# A minibinder against an Ornithinibacillus bavariensis polyketide cyclase

Target sequence, possibly a single domain of the enzyme: MQVGDAIEFVGPGVEGDQTVHIYGRLLAFEEYKLLSYTDHPGPSHHDRHAELESTVTIRLNTVGNCTLLQLVNDQWTDNNPQFEKADQFWWMILSNIKTIAETGKPLDFGYKV

Starting binder: MDFFIIFFPLLMEAMAEVAKPHIPRPSPERRSRRRRNRNGGERELETIVVVPDAELVWEMLLLLVNYRGEQ

Predicted starting complex, target first:
């Protein structure tokens, strides 16, 4: 992956079709240390998806035999409705990553299709 | 269409799948911290967790930007 690369998360949508759920551009990449990108909801989720942007920056730092993971989601476009949703979900995502890494089993927050 | 209702379980499943060949390792329990700031129209979210090491965690983080699930 190189800075400026298109990024995306693609999977089944509401009708089982291949749906781009998130897209953006890579802003920084240092393997095992730094990942930063712009984040948009996919076109099928919002009509004005191109204007709904924020920046995610994830840093990993070694602390003894552990790793400190810091995620910052900032540079939100004005009146971006994704802000409230991101506030709900980043802590769940990171808690799940930690639990899997420590136990091999995911958390269950009750979100099932 | 609820974006997070669909996206979140897909991401969770993908992370669990990537982790299957790895051996879990306990780390000291630490509370995650999160902040929600508004600063003259500038908003920021921050979340911090302590994890056992960088390798598996990095593989799971890459799914945020590089994933194509077939179904």

The site combines exposed strand edges with a broad hydrophobic surface. The binder's central strand pairs with target T67 to N73, and its C-terminal strand with target E8 and V10. Its first helix lies against target F9, F89 and Y111, and its second against target F29, L35 and I97. Binder arginines reach the target's acidic E84 and D87.

All structures and binding outcomes here are predictions, with no experimental measurements behind them. Each variant carries several binder swaps and is compared with the template, the best design up to that point.

## The central strand and its flanking loops

The first variant combines E42->R, V51->P and E59->K. Neither glutamate has a steady partner, while V51 pairs with the backbone of target T67 and rests against K98. This variant underperforms the starting design in silico. R42 finds target W76 and F83, and K59 stays free. P51 keeps a hydrogen bond to T67 but loses the backbone pairing, a plausible cost of proline, which has no amide hydrogen to donate.

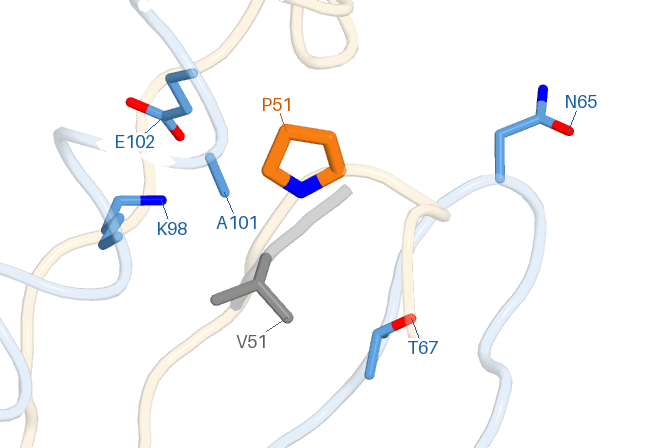
V51->P near target T67, K98, A101 and E102, with the old side chain gray, the new one orange and target residues blue. In every panel, a dashed line is a polar contact in that particular model; the text counts only contacts that most of the models share.

Next come E44->Y, L45->D and P52->M. E44 lies on target V72 and D74, L45 pairs with N73 while covering F83, A86 and D87, and P52 touches A101 and E102. The result is expected to be a weaker binder. Y44 takes over the N73 pairing and reaches W90, M52 pairs with T67, and D45 is left grazing the target. A carboxylate probably suits neither the greasy patch nor the nearby D87, and the strand appears to slip.

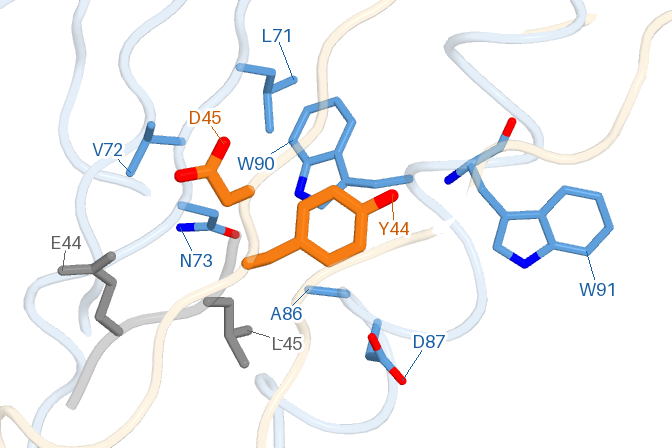
E44->Y and L45->D near target L71, N73, D87 and W90, with the old binder overlaid on the new pose.

## The helices and neighbouring positions

L10->F, E44->P and L56->Q replace a leucine set among target F9, G11, P12 and H21, the glutamate beside D74, and a leucine on A101. Predicted binding weakens. F10 retains only P12, P44 only D74, and Q56 still meets A101. The ring may fit the leucine's niche poorly, though proline could also distort the central strand.

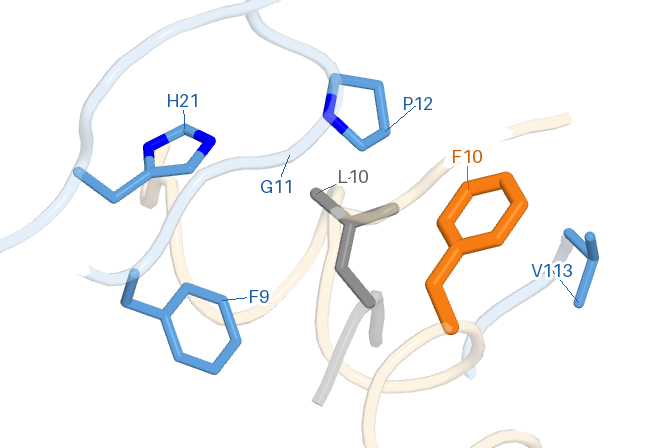
L10->F beside target F9, G11, P12 and H21.

At the N-terminus, D2->S, F3->L and F4->E act together. D2 skims target K85, F3 contacts H21, I22 and H45, and F4 lies on K85 and F89. In silico, this variant is level with the template, which stays. S2 brushes H45, L3 keeps its predecessor's partners, and E4 forms a salt bridge with K85 while still touching F89. Aromatic rings seem optional here.

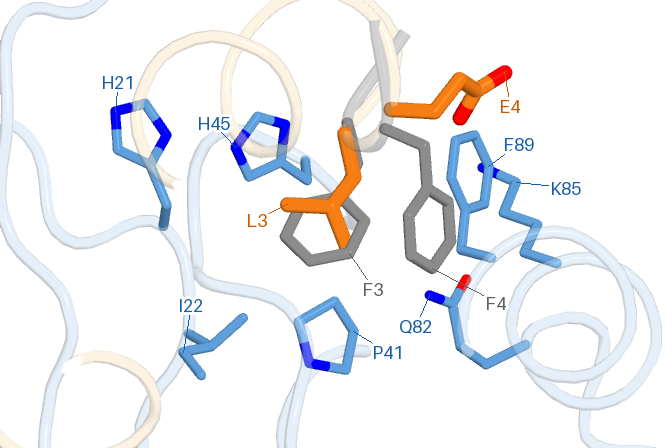
F3->L and F4->E among target H21, I22, H45, K85 and F89.

F4->E returns with V50->E and V65->Y. F4 lies on target K85 and F89, V50 touches C66 and bonds to K98 through its backbone, and V65 nestles among M1, I7, L35 and Y37 while pairing with E8. The variant is expected to be a much weaker binder. E4 makes no salt bridge this time, and E50 gains one with K98 but approaches the like-charged E102. Y65 hydrogen-bonds to Y37 yet gives up L35 and the E8 pairing. Since F4->E was tolerated before, crowding at 65 or repulsion at 50 is the likelier cause.

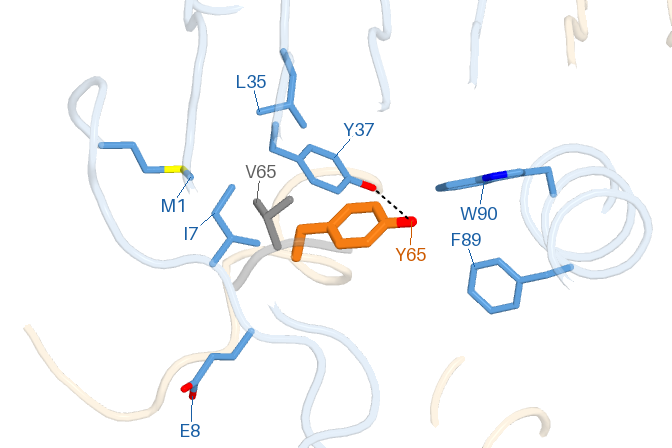
V65->Y near target I7, E8, L35 and Y37.

## Strand edges and the arginine-rich segment

The next swaps are R36->G, L64->M and Y67->A. R36 forms salt bridges with target E84 and D87, L64 touches W90, and Y67 covers F9 while pairing with E8 and V10. The combination underperforms in silico. M64 keeps W90, but G36 has no steady contact and A67 only meets target M1. Binder G69 also loses its pairing with V10, suggesting that the tyrosine helps seat the whole strand.

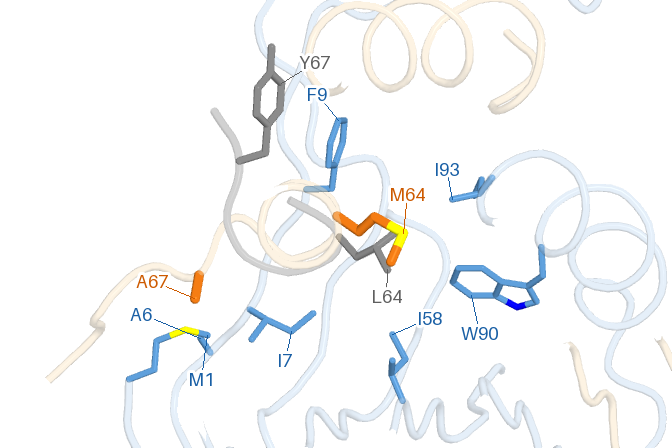
L64->M and Y67->A near target M1, I7, F9 and W90.

R25->N, I48->F and E70->K follow. R25 hydrogen-bonds to the backbones of target N65 and A101, I48 rests on L68 and Q70, and E70 hardly reaches Q18. A weaker binder is predicted. F48 and K70 keep the same partners, whereas N25 loses its bonds and binder P24 leaves target E102 and G104. Arginine's reach may be what secures this loop.

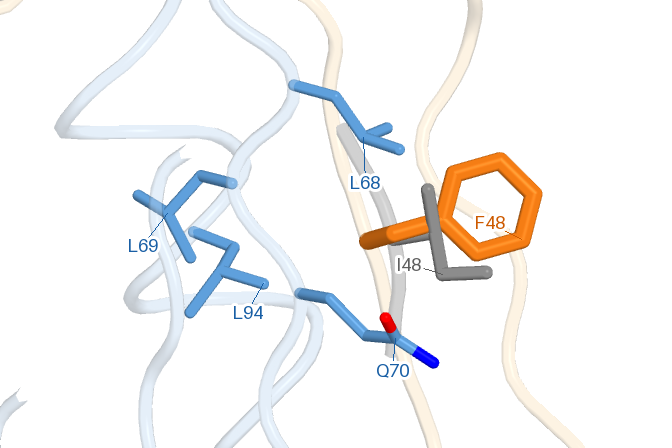
I48->F beside target L68, L69, Q70 and L94.

Another variant carries F3->E, E42->R and T47->E. F3 sits on target H21, I22 and H45, E42 is unengaged, and T47 pairs with L71 and touches L94. It outperforms the template in silico and replaces it, so all three swaps carry forward. E3 hydrogen-bonds to target S44 and the V14 backbone, E47 keeps the pairing and extends to W91, and R42 has no steady partner. The new polar bonds and the longer side chain at 47 are both plausible contributors, but neither is isolated.

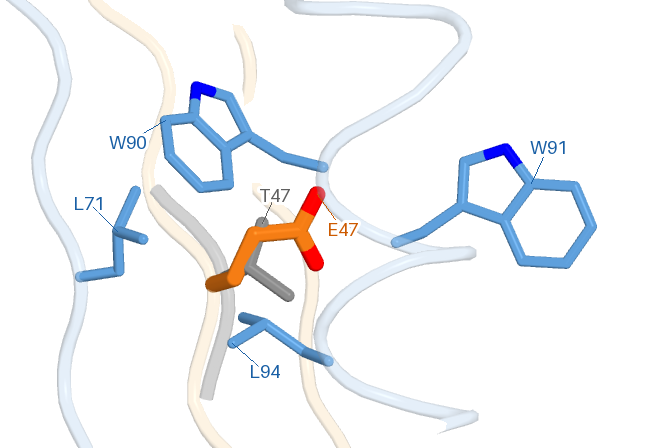
T47->E among target L71, W90, W91 and L94.

R43->K, E46->N and P52->K alter an arginine on target F83, a glutamate that hydrogen-bonds to Q70 and touches V72, and the proline on A101 and E102. This design is expected to bind more weakly. K43 keeps F83, N46 loses Q70, and K52 bonds to E102 through its backbone but leaves A101. Asparagine may be too short. Binder R25 also loses target N65, as it did with M52, so the proline may help position that loop.

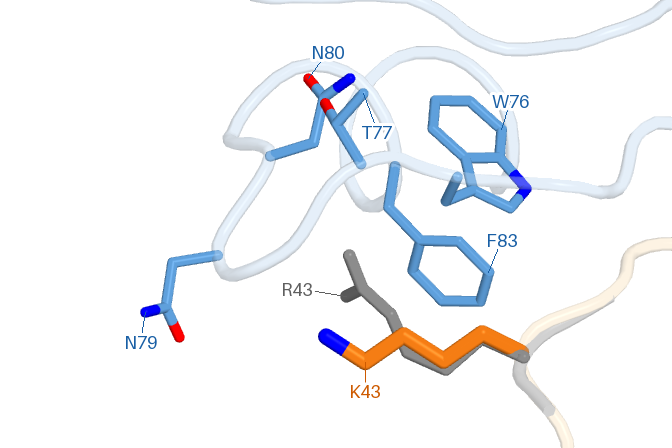
R43->K near target W76, N80 and F83.

## The C-terminal strand and the target's F9 region

L56->I, N66->Q and E70->A change a leucine on target A101, an asparagine paired with the E8 backbone, and a glutamate just skimming P12. Predicted binding is essentially unchanged, and the template stays. All three keep their contacts, as is reasonable for two conservative swaps and one at the fringe.

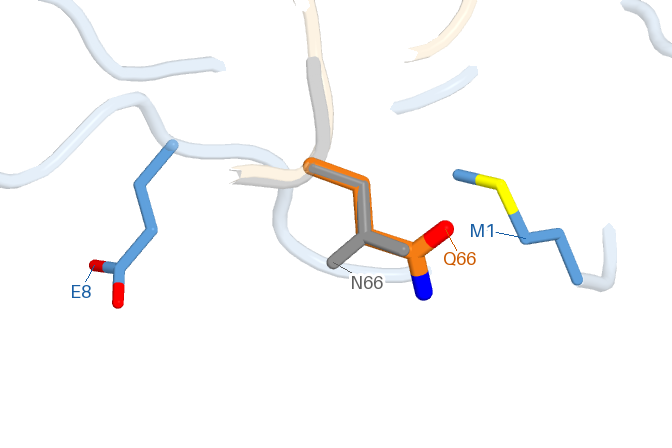
N66->Q beside target M1 and E8.

With L11->F, V65->A and R68->K, the affected residues are a leucine on target F9 and I93, the valine among I7, L35 and Y37, and an arginine that touches V10 and forms a salt bridge with E8. The variant underperforms in silico. F11 keeps both partners, but A65 no longer reaches L35 or Y37, and K68 loses the salt bridge. An underfilled pocket and the missing charge pair could each contribute.

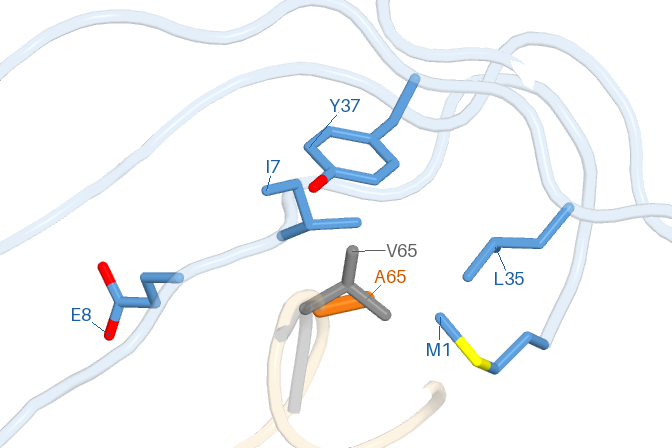
V65->A near target I7, E8, L35 and Y37.

L11->I, E29->D and N66->F come next. L11 contacts target F9 and I93, E29 grazes E102, and N66 pairs with E8. The prediction is a weaker binder. I11 keeps only F9, D29 has no steady contact, and binder E3 loses its bond to target S44. F66 settles on target M1 and I7 at the expense of the E8 pairing, perhaps pulling the strand out of line.

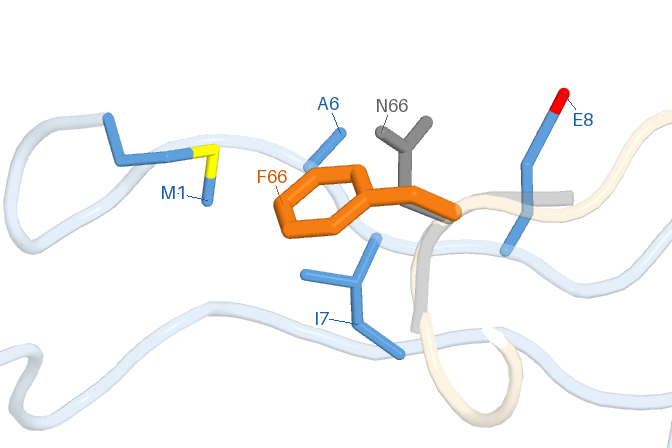
N66->F beside target M1, I7 and E8.

## The first helix and both paired strands

L11->I is tried again, with I6->V and L45->F. I6 touches target G13, V14 and H21, L11 touches F9 and I93, and L45 covers F83, A86 and D87. This variant matches the template in silico and is not carried forward. V6 gives up H21, I11 keeps both partners, and F45 adds W76 while preserving the N73 pairing. Position 45 appears to have spare room, and the tolerance of I11 points toward F66 as the previous variant's problem.

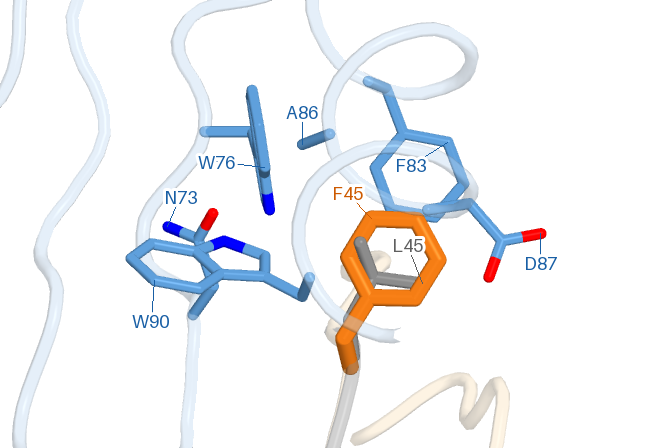
L45->F among target N73, W76, F83, A86 and D87.

M15->H, E47->A and Y67->H replace the methionine on target I97, the glutamate on W91 and L94, and the tyrosine covering F9. Expected binding falls sharply. The pose shifts: H15 now meets G13, A47 keeps only its backbone pairing with L71, and H67 touches F9 without pairing to E8 or V10. Losing nonpolar surface at several separate points probably unseats the binder, though the movement makes individual blame uncertain.

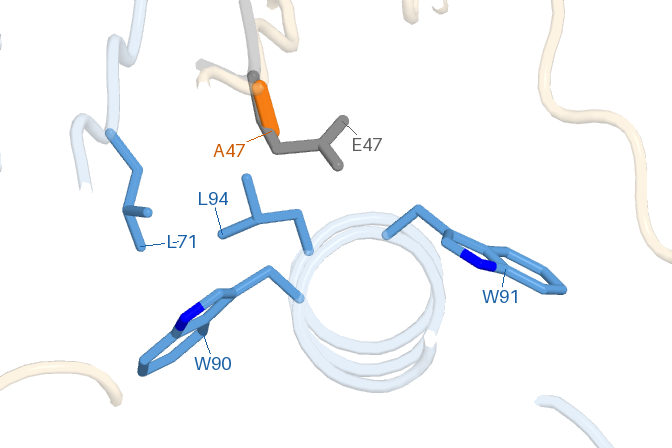
E47->A near target L71, W90, W91 and L94.

F4->E now accompanies V65->R and Y67->R. F4 lies on target H45, K85 and F89, V65 on I7, L35 and Y37, and Y67 on F9. The variant underperforms by a wide margin in silico. E4 bonds to H45 and K85, but R65 loses Y37 and the E8 pairing, and R67 loses F9 and V10. Binder R68's salt bridge to target E8 also disappears. Long, charged side chains seem ill suited to this largely hydrophobic corner.

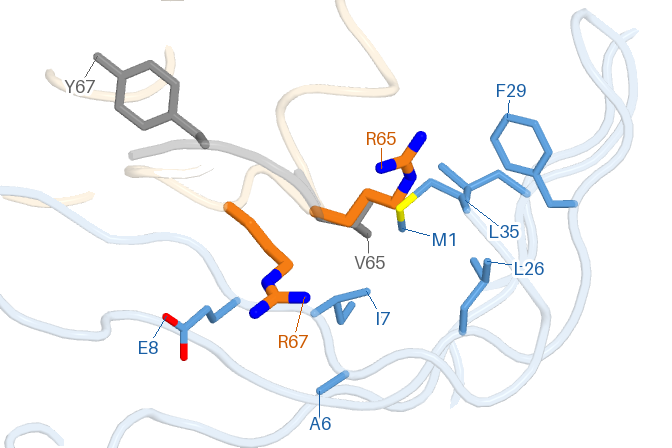
V65->R and Y67->R near target I7, E8, F29 and L35.

F8->I, P26->A and L45->M follow. F8 spans target F89, M92, I93, F109 and Y111, P26 brushes E102, and L45 covers the F83 patch. No real change in binding is predicted, so the template holds. I8 keeps only F89 and I93, while A26 and M45 preserve their contacts. Binder M12 picks up target M92, which may offset the missing ring.

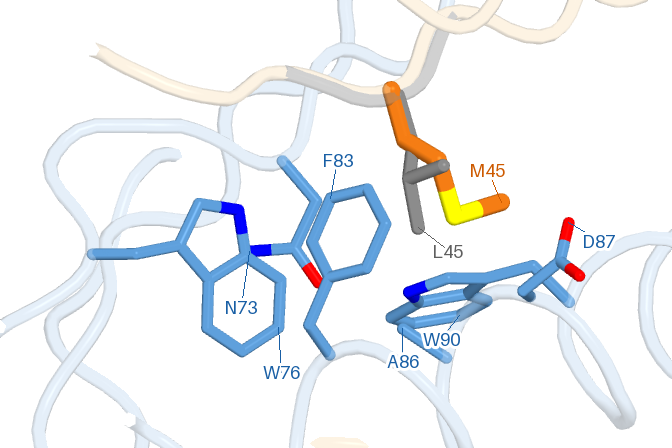
L45->M among target N73, F83, A86 and D87.

P9->L, S32->I and L56->V change a helical proline on target Y111, a loop serine with no steady partner, and the leucine on A101. The variant is expected to be a stronger binder and becomes the template. L9 keeps Y111, I32 gains target L94 and S95, and V56 only grazes A101. Leucine may regularize the first helix while isoleucine adds hydrophobic contact, but their effects cannot be separated.

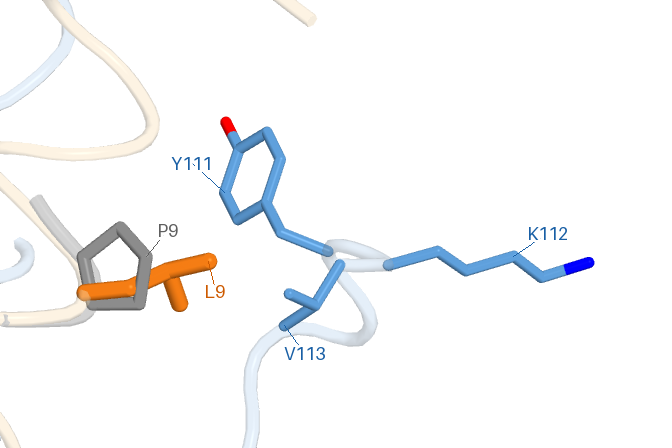
P9->L beside target Y111, K112 and V113.

## The resulting interface

The best design overall carries F3->E, P9->L, S32->I, E42->R, T47->E and L56->V. It outperforms the starting binder in silico, and its interface is predicted with confidence.

Final binder: MDEFIIFFLLLMEAMAEVAKPHIPRPSPERRIRRRRNRNGGRRELEEIVVVPDAEVVWEMLLLLVNYRGEQ

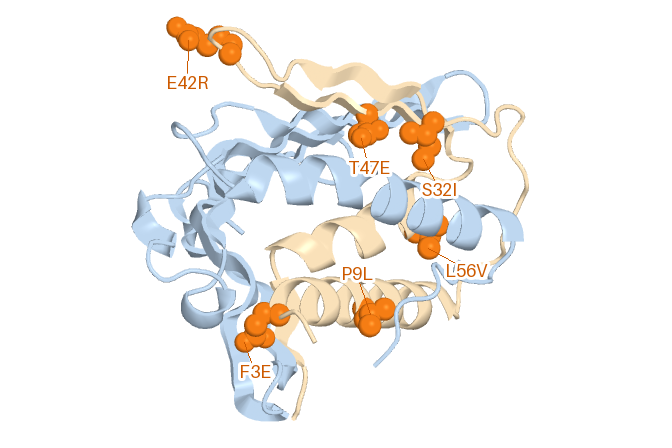
The whole final complex, with the target pale blue, the binder pale orange and side chains that differ from the start as orange spheres.

## What this target wants

The predictions favor backbone pairing at both target edges, from binder 45, 47, 49 and 51 to N73, L71, L69 and T67, and from binder 65 to 69 to E8 and V10. Position 45 suits a hydrophobe, whether leucine, methionine or phenylalanine, and 47 a side chain long enough to reach target W91. Valine at 65 and tyrosine at 67 are worth keeping, since every variant altering either underperforms in silico.

The modelled helices rely on hydrophobes such as binder L10, M15, W58 and L61, although the last two are never varied. Binder R25, R68 and the arginines facing target E84 and D87 supply polar anchors. Glutamate at 3, leucine at 9 and isoleucine at 32 belong to favored combinations, while 26, 56 and 70 appear to tolerate small changes.

With the caution that no swap is tested alone, the predictions argue against proline at 44 or 51, aspartate at 45, replacing P52, phenylalanine at 66, and bulky, charged or very small residues at 65.